# Mutating a minibinder against a DNA primase

The target is DNA primase from Oscillospiraceae, possibly a single domain of it.

Target sequence: MYRHYPEELIEEIRISNDILSVVGEYVKLERKGKNYFGLCPFHSEKTPSFSVDPSKQLYYCFGCGKGGSVIQFVMDAENLDYIEAIKLLAERARIQLPEGSSEEERNIARKSRSF

Starting binder: GDEERKKKVKKAIKIFKKLYKELKKKLDKGKISEEQYAEFLMMLEMLYDMIEDFAEDGDDEMLDQIVDSLEFLLKKLKKQ

Backbone model:
């Protein structure tokens, strides 16, 4: 389990990355009622079944059953592990992460990206 | 029409009741954590809100898709 970052920091990163903004970079979203809908990026479909709830900051695809917060979305969309997704979202929000574990994690991430 | 839409909503509510029962069962058996349980409940709340919105708007196609999704989700939960 990745416990290098305090829960308060994780929550700050989550809140600072609006799910509509992040998801909208991958999915063309159209407003329908309180939610936004588009084609799921995680499975093939022609009818929009991918939904985003901006008030709950959650996504759910009722076509394939994938769902979660913006962190889970980035993990799935970029094929990243939890720490890598947190780093990406922190960078997007200009939130500095603690240095104590960064060097070791950077070395691991470099090896992962060279596949 | 209205009568067909009411039947779809009733079917969805039935599936929700089964989903809640299955999730509680998995929590009690220790197959999911309390955090996972809470996350699932939030997702079910989102789906319930969408059913109410689609029913109010008369969006029968989206109601059909959500009912199918709920049936699929229930099947997955029972297999775990």
């Amino acid at each position: 389990m990745y416990r290098h970052y305090p829960e308060e920091l994780i929550e700050e990163i989550r809140i600072s990355n609006d799910i509509l903004s992040v998801v909208g970079e991958y999915v063309k979203l159209e407003r329908k009622g309180k939610n936004y809908f588009g084609l799921c990026p995680f499975h093939s479909e022609k009818t929009p079944s991918f939904s985003v709830d901006p008030s709950k900051q959650l996504y759910y695809c009722f076509g394939c059953g994938k769902g979660g917060s913006v962190i889970q979305f980035v993990m799935d969309a970029e094929n990243l592990d939890y720490i890598e997704a947190i780093k990406l979202l922190a960078e997007r929000a200009r939130i500095q992460l603690p240095e104590g574990s960064s060097e070791e994690e950077r070395n691991i991430a470099r090896k992962s990206r060279s596949f | 029409g209205d009568e067909e839409r009411k039947k779809k909503v009733k079917k969805a509510i039935k599936i929700f009741k089964k989903l809640y029962k299955e999730l509680k069962k998995k929590l009690d058996k220790g197959k999911i954590s309390e955090e996972q349980y809470a996350e699932f409940l939030m997702m079910l709340e989102m789906l319930y809100d969408m059913i109410e919105d689609f029913a109010e708007d008369g969006d029968d196609e989206m109601l059909d898709q959500i009912v199918d999704s709920l049936e699929f989700l229930l099947k997955k939960l029972k297999k775990q």

All structures and binding effects described here are predicted by computation, and none has been measured in a laboratory.

## M46I

Does M46I strengthen, weaken or preserve binding? It weakens it, by this estimate. The binder's Met46, on helix 2, lies across the target's strands at Ser51, Val52, Asp53, Leu58, Tyr59 and Tyr60. With isoleucine, no reliable complex emerges. A shorter side chain that branches beside the backbone probably cannot cover that surface.

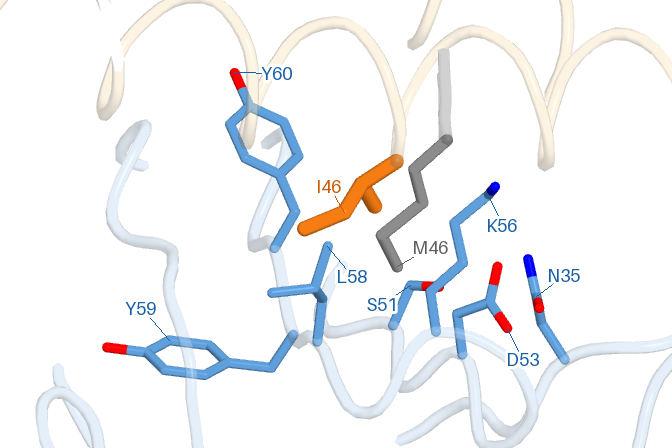
M46I near target Ser51, Leu58 and Tyr60, with the old side chain gray, the new one orange and target residues blue. These views use one predicted model apiece and draw its polar contacts as dashes; the text follows the consensus of the predictions, so the two can differ.

## S69T

Does S69T show enhanced affinity over the working design, still the starting binder? No, predicted affinity is diminished. On helix 3, the binder's Ser69 hydrogen-bonds to the target's Tyr60 and the backbone of Phe62. Threonine keeps a hydroxyl, but the binder's placement becomes uncertain, so the extra methyl may be hard to accommodate.

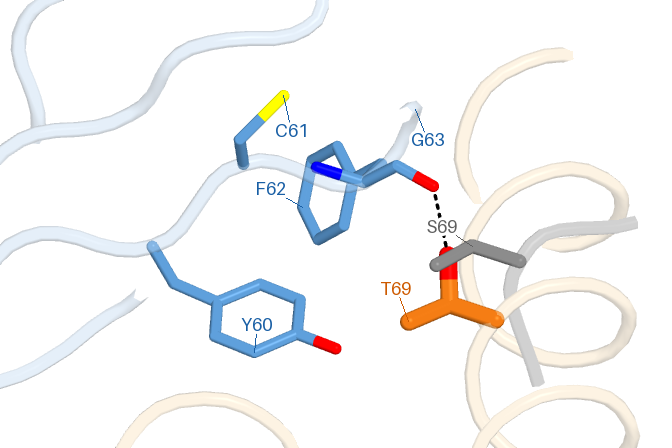
S69T beside target Tyr60 and Phe62.

## Q65K/L73Q

Should we worry that Q65K/L73Q might wreck binding? No, it is expected to enhance it. Both positions lie on helix 3. Lys65 keeps glutamine's contact with the target's Phe62 and also reaches Thr47. Where Leu73 only grazed the target's Tyr60, Gln73 hydrogen-bonds to it. Either mutation could be responsible, and both enter the working design.

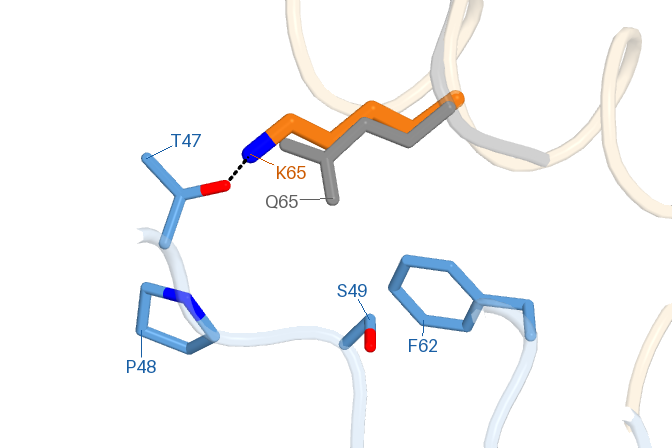
Q65K near target Thr47 and Phe62.

## M46F/L47D/D53E

Does M46F/L47D/D53E improve affinity? No, computed affinity drops sharply, and no dependable binding arrangement remains. This step swaps the binder's flexible Met46 for a rigid ring, puts a charge where Leu47 rested against the target's Tyr60, and lengthens the binder's Asp53, which hydrogen-bonded to the backbone of target Lys34. Any of these helix 2 changes could do harm.

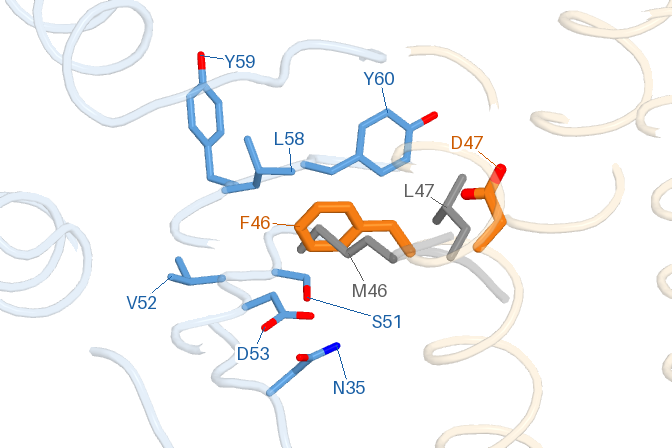
M46F and L47D near target Ser51, Leu58 and Tyr60.

## I66L

In what direction, if any, does I66L move binding? Steeply upward, in the prediction. Both side chains touch the target's Phe62 from helix 3, so that contact alone does not explain the gain. Leucine suits helices better and may seat this one differently: the binder's Gln73 now also leans on target Tyr60 and hydrogen-bonds to the backbone of Gly65, although binder Met46 leaves Tyr60. The working design takes on I66L.

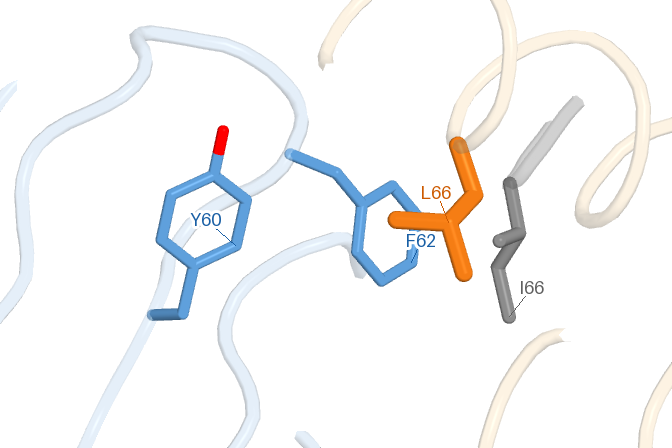
I66L beside target Tyr60 and Phe62.

## E39I/M43L/S69T

What is the best estimate for binding with E39I/M43L/S69T? It weakens greatly. On helix 2, Ile39 loses glutamate's faint target contacts. The binder's Met43 reached the target's Leu58, Tyr60, Gly67 and Phe115, whereas Leu43 keeps only Gly67. Thr69 bonds to the backbone of target Phe62 but loses serine's hydrogen bond to Tyr60. The blame cannot be divided among them.

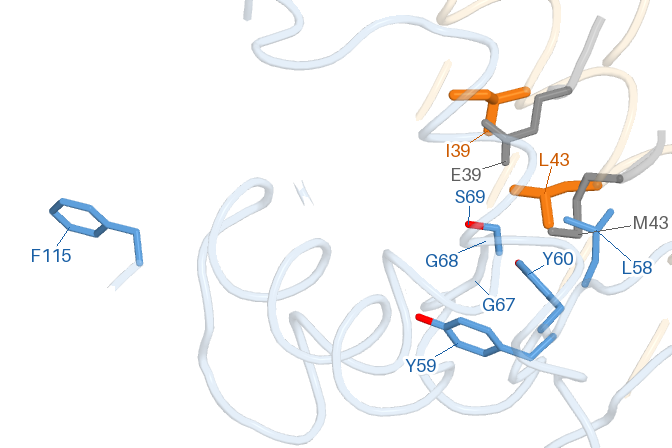
M43L and E39I near target Leu58, Tyr60 and Gly67.

## M46I/S69T

Is affinity enhanced when M46I and S69T are combined? No, it is predicted to be much diminished. Each was unfavorable alone, and together they leave no trustworthy complex. The pair probably disturbs both helices, at Met46's broad contact and at Ser69's hydrogen bond to the target's Tyr60.

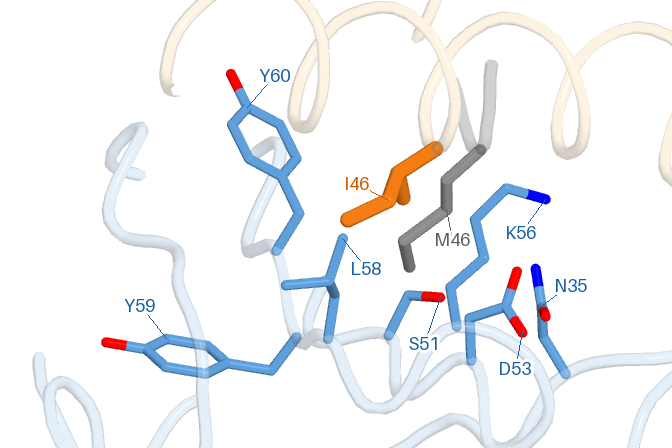
M46I among target Ser51, Asp53, Lys56 and Leu58.

## E39I/M46I/S69T

Is E39I/M46I/S69T cause for worry? Yes, binding is predicted to worsen greatly, again without a clear placement. The binder's Glu39 only brushed the target, and making it hydrophobic does not rescue the other two mutations.

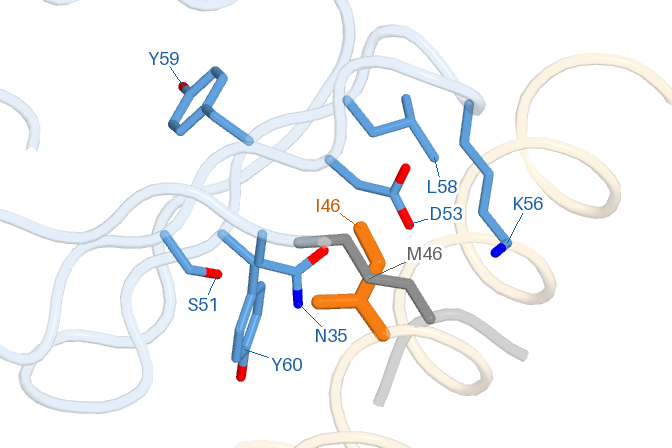
M46I near target Leu58, Tyr59 and Tyr60.

## K6R/K7A/M42G

Would K6R/K7A/M42G improve affinity? No, modelled affinity falls steeply. Positions 6 and 7, on helix 1, make no lasting target contact. On helix 2, Met42 rested against the target's Lys56, which glycine scarcely reaches. New salt bridges to target Lys32 and Lys34 do not compensate. Lost packing and a floppier helix are plausible causes, though M42G is not tested alone.

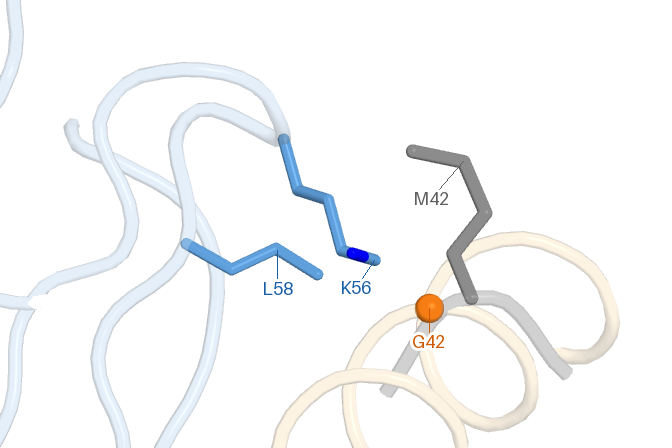
M42G near target Lys56 and Leu58.

## M50L

Which way does M50L move binding? Downward, by this prediction. From helix 2, Met50 presses on the target's Phe37 and Ser51, while leucine only skims them and Asn35. Methionine's longer, unbranched chain may fit this spot better.

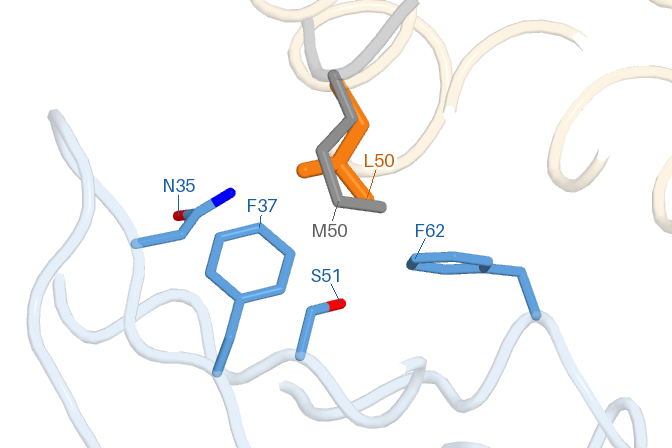
M50L near target Asn35, Phe37 and Ser51.

## S69T

On the current working design, does S69T strengthen, weaken or preserve binding? It weakens it greatly, by this estimate. The binder's Ser69 hydrogen-bonds to the target's Tyr60 and sits against Phe62, and threonine again leaves the complex unresolved. This suggests a tight fit between the two rings.

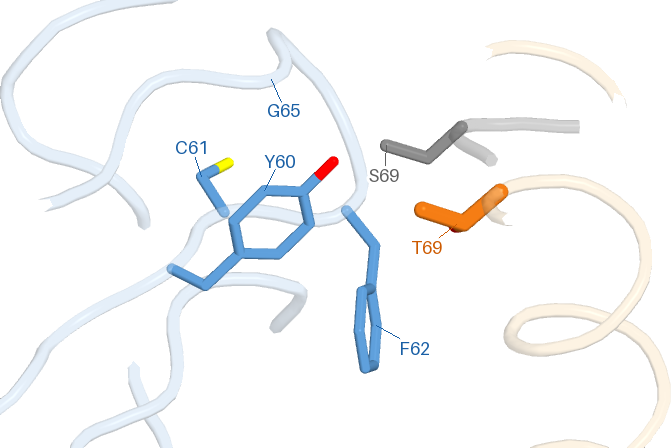
S69T near target Tyr60, Phe62 and Gly65.

## E3R/K31V/D49E

Does the E3R/K31V/D49E variant show enhanced affinity? Yes, the computed affinity is higher. Position 3 on helix 1 and position 31 in a loop have no persistent target contact. On helix 2, Asp49 formed a salt bridge with the target's Lys56. The longer Glu49 reaches both Lys56 and Lys34, despite sitting near the target's acidic Asp53. That reach may explain the gain, but it is not isolated, and all three mutations carry forward.

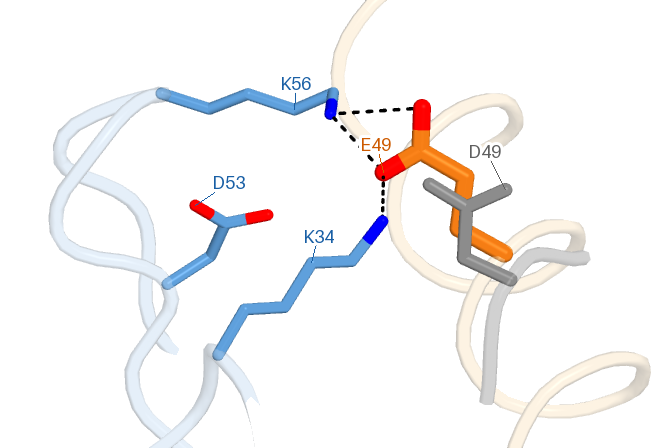
D49E with target Lys34, Asp53 and Lys56.

## L47A/E61Q/L66A

Should we fear for binding with L47A/E61Q/L66A? Yes, it is predicted to worsen considerably. The binder's Leu47 and Leu66 lay against the target's Tyr60 and Phe62, respectively. Both alanines touch Phe62, but they offer little hydrophobic surface, and binder Met43 also loses Tyr60. Position 61, on helix 3, grazes target Thr47 either way.

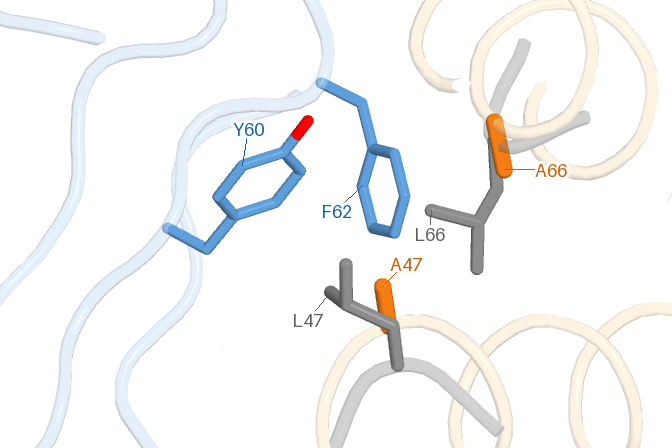
L47A and L66A beside target Tyr60 and Phe62.

## E61Q

Does E61Q alone improve affinity? No, predicted affinity is about steady, and the mutation is not kept. It gives up only a glancing contact with the target's Thr47. This points to the two alanines as the likely trouble in the previous step.

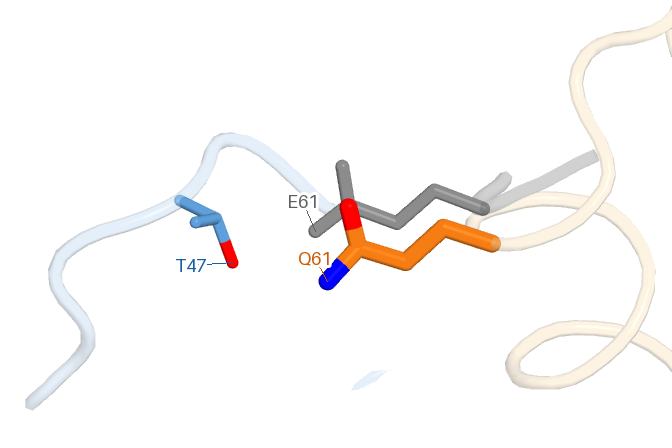
E61Q near target Thr47.

## E45R

Where does E45R take binding? Downward, as modelled. The binder's Glu45, on helix 2, lies against the target's Lys56, while arginine hardly meets it. Putting a positive charge beside that lysine probably causes repulsion.

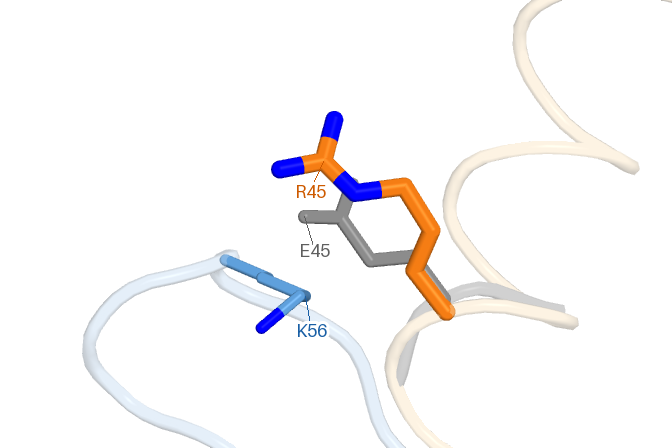
E45R beside target Lys56.

## M62K

What does M62K do to binding? It strengthens it, by this estimate, and joins the working design. Methionine and lysine both lean on the target's Phe62 from helix 3, so the contacts do not explain the improvement. Lysine's long carbon chain may preserve the packing while its charged tip stays in water.

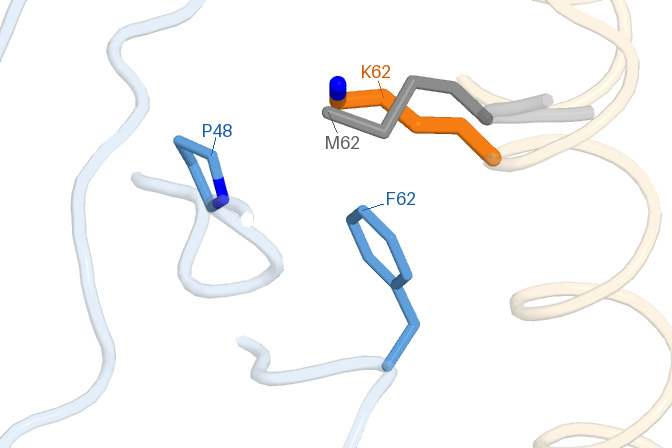
M62K near target Pro48 and Phe62.

## E39I/L47R

Does E39I/L47R enhance affinity over the working design? No, expected affinity is greatly diminished. Ile39 loses a faint contact with the target's Arg14. Arg47 still touches target Tyr60, but the binder's Ser69 stops packing on that ring and Gln73 loses its hydrogen bond to it. A bulky, charged residue may unsettle this cluster, though E39I could contribute.

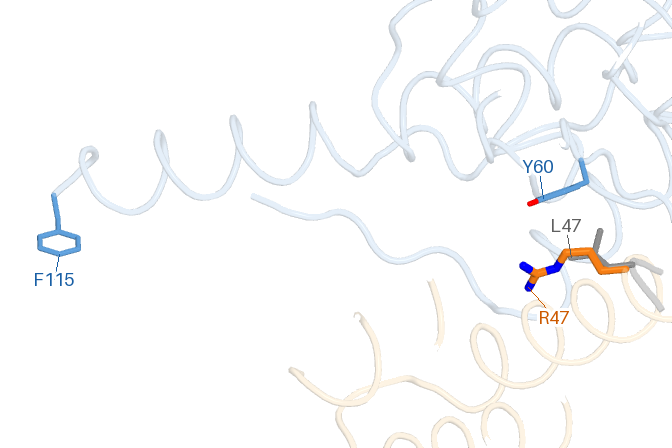
L47R near target Tyr60 and Phe115.

## M50N/D57E

Might M50N/D57E damage binding? Yes, it is predicted to worsen. On helix 2, Asn50 trades methionine's now light contacts for a hydrogen bond to the target's Asn35, and Glu57 turns a slight touch on target Lys32 into a salt bridge. Meanwhile, binder Gln73 stops packing on target Tyr60. New polar contacts do not guarantee a better design.

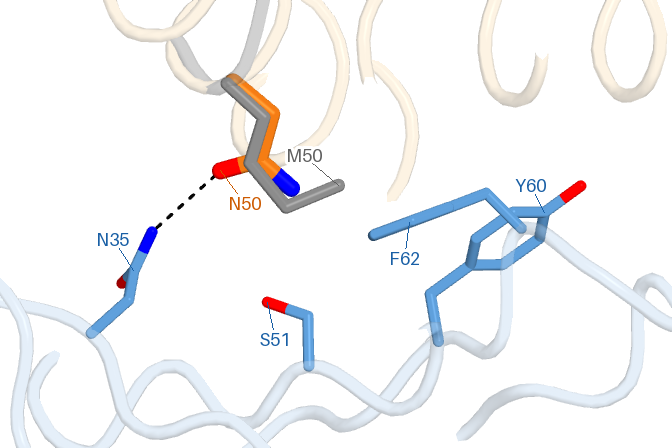
M50N near target Asn35, Ser51 and Phe62.

## M43L/M46I/M50L

Does M43L/M46I/M50L improve affinity? No, computed affinity drops a long way. Leu50 makes contact with the target's Phe37, but Leu43 loses Tyr60, and Ile46 loses Ser51, Val52 and Tyr59. This supports the idea that branched replacements lack methionine's reach across the target's strands.

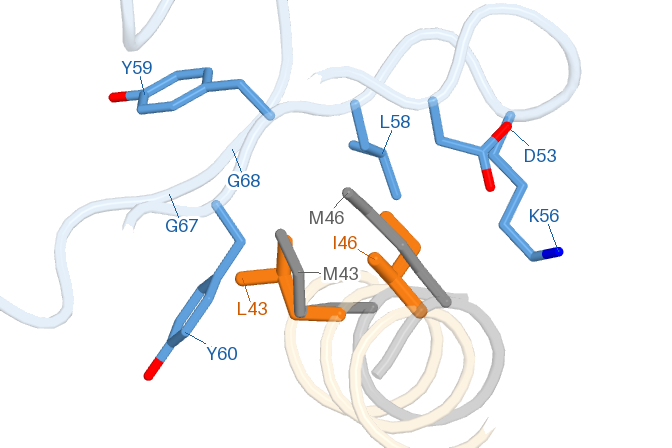
M46I and M43L near target Asp53, Leu58, Tyr60 and Gly67.

## What this target wants from a binder

The best design carries E3R/K31V/D49E/M62K/Q65K/I66L/L73Q. It is predicted to bind far better than the starting binder, with a confidently modelled interface.

Final binder: GDRERKKKVKKAIKIFKKLYKELKKKLDKGVISEEQYAEFLMMLEMLYEMIEDFAEDGDDEKLDKLVDSLEFQLKKLKKQ

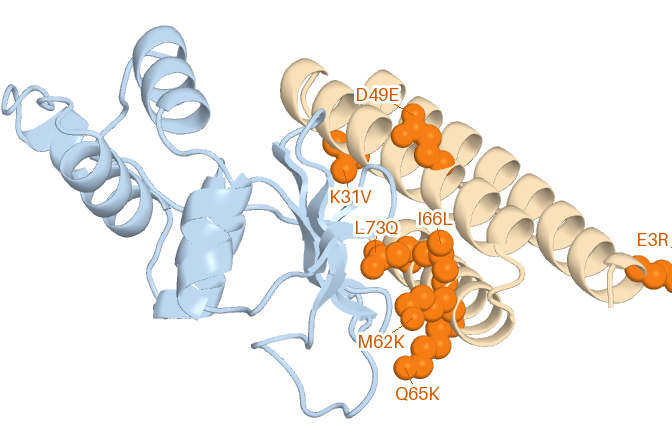
The final complex, with the target pale blue, the binder pale orange and side chains that differ from the start as orange spheres.

The predictions favor long, flexible hydrophobic side chains on helix 2, above all Met46 across the target's strands. Met50 also outperforms leucine, while the case for Met42, Met43 and Leu47 rests on combined mutations. Acidic residues suit the neighboring target lysines: binder Glu45 and Glu49 at Lys56, binder Asp53 at Lys34, and binder Asp59 at Lys32.

On helix 3, they favor Leu66, Lys62 and Lys65 against the target's Phe62, with a small Ser69 and a polar Gln73 hydrogen-bonding to its Tyr60. Lys65 and Gln73 are supported only as a pair.

They argue against isoleucine at binder position 46, threonine at 69 and arginine at 45. Less directly, they also discourage shrinking the side chains at 42, 47 and 66, or placing a charge at 47.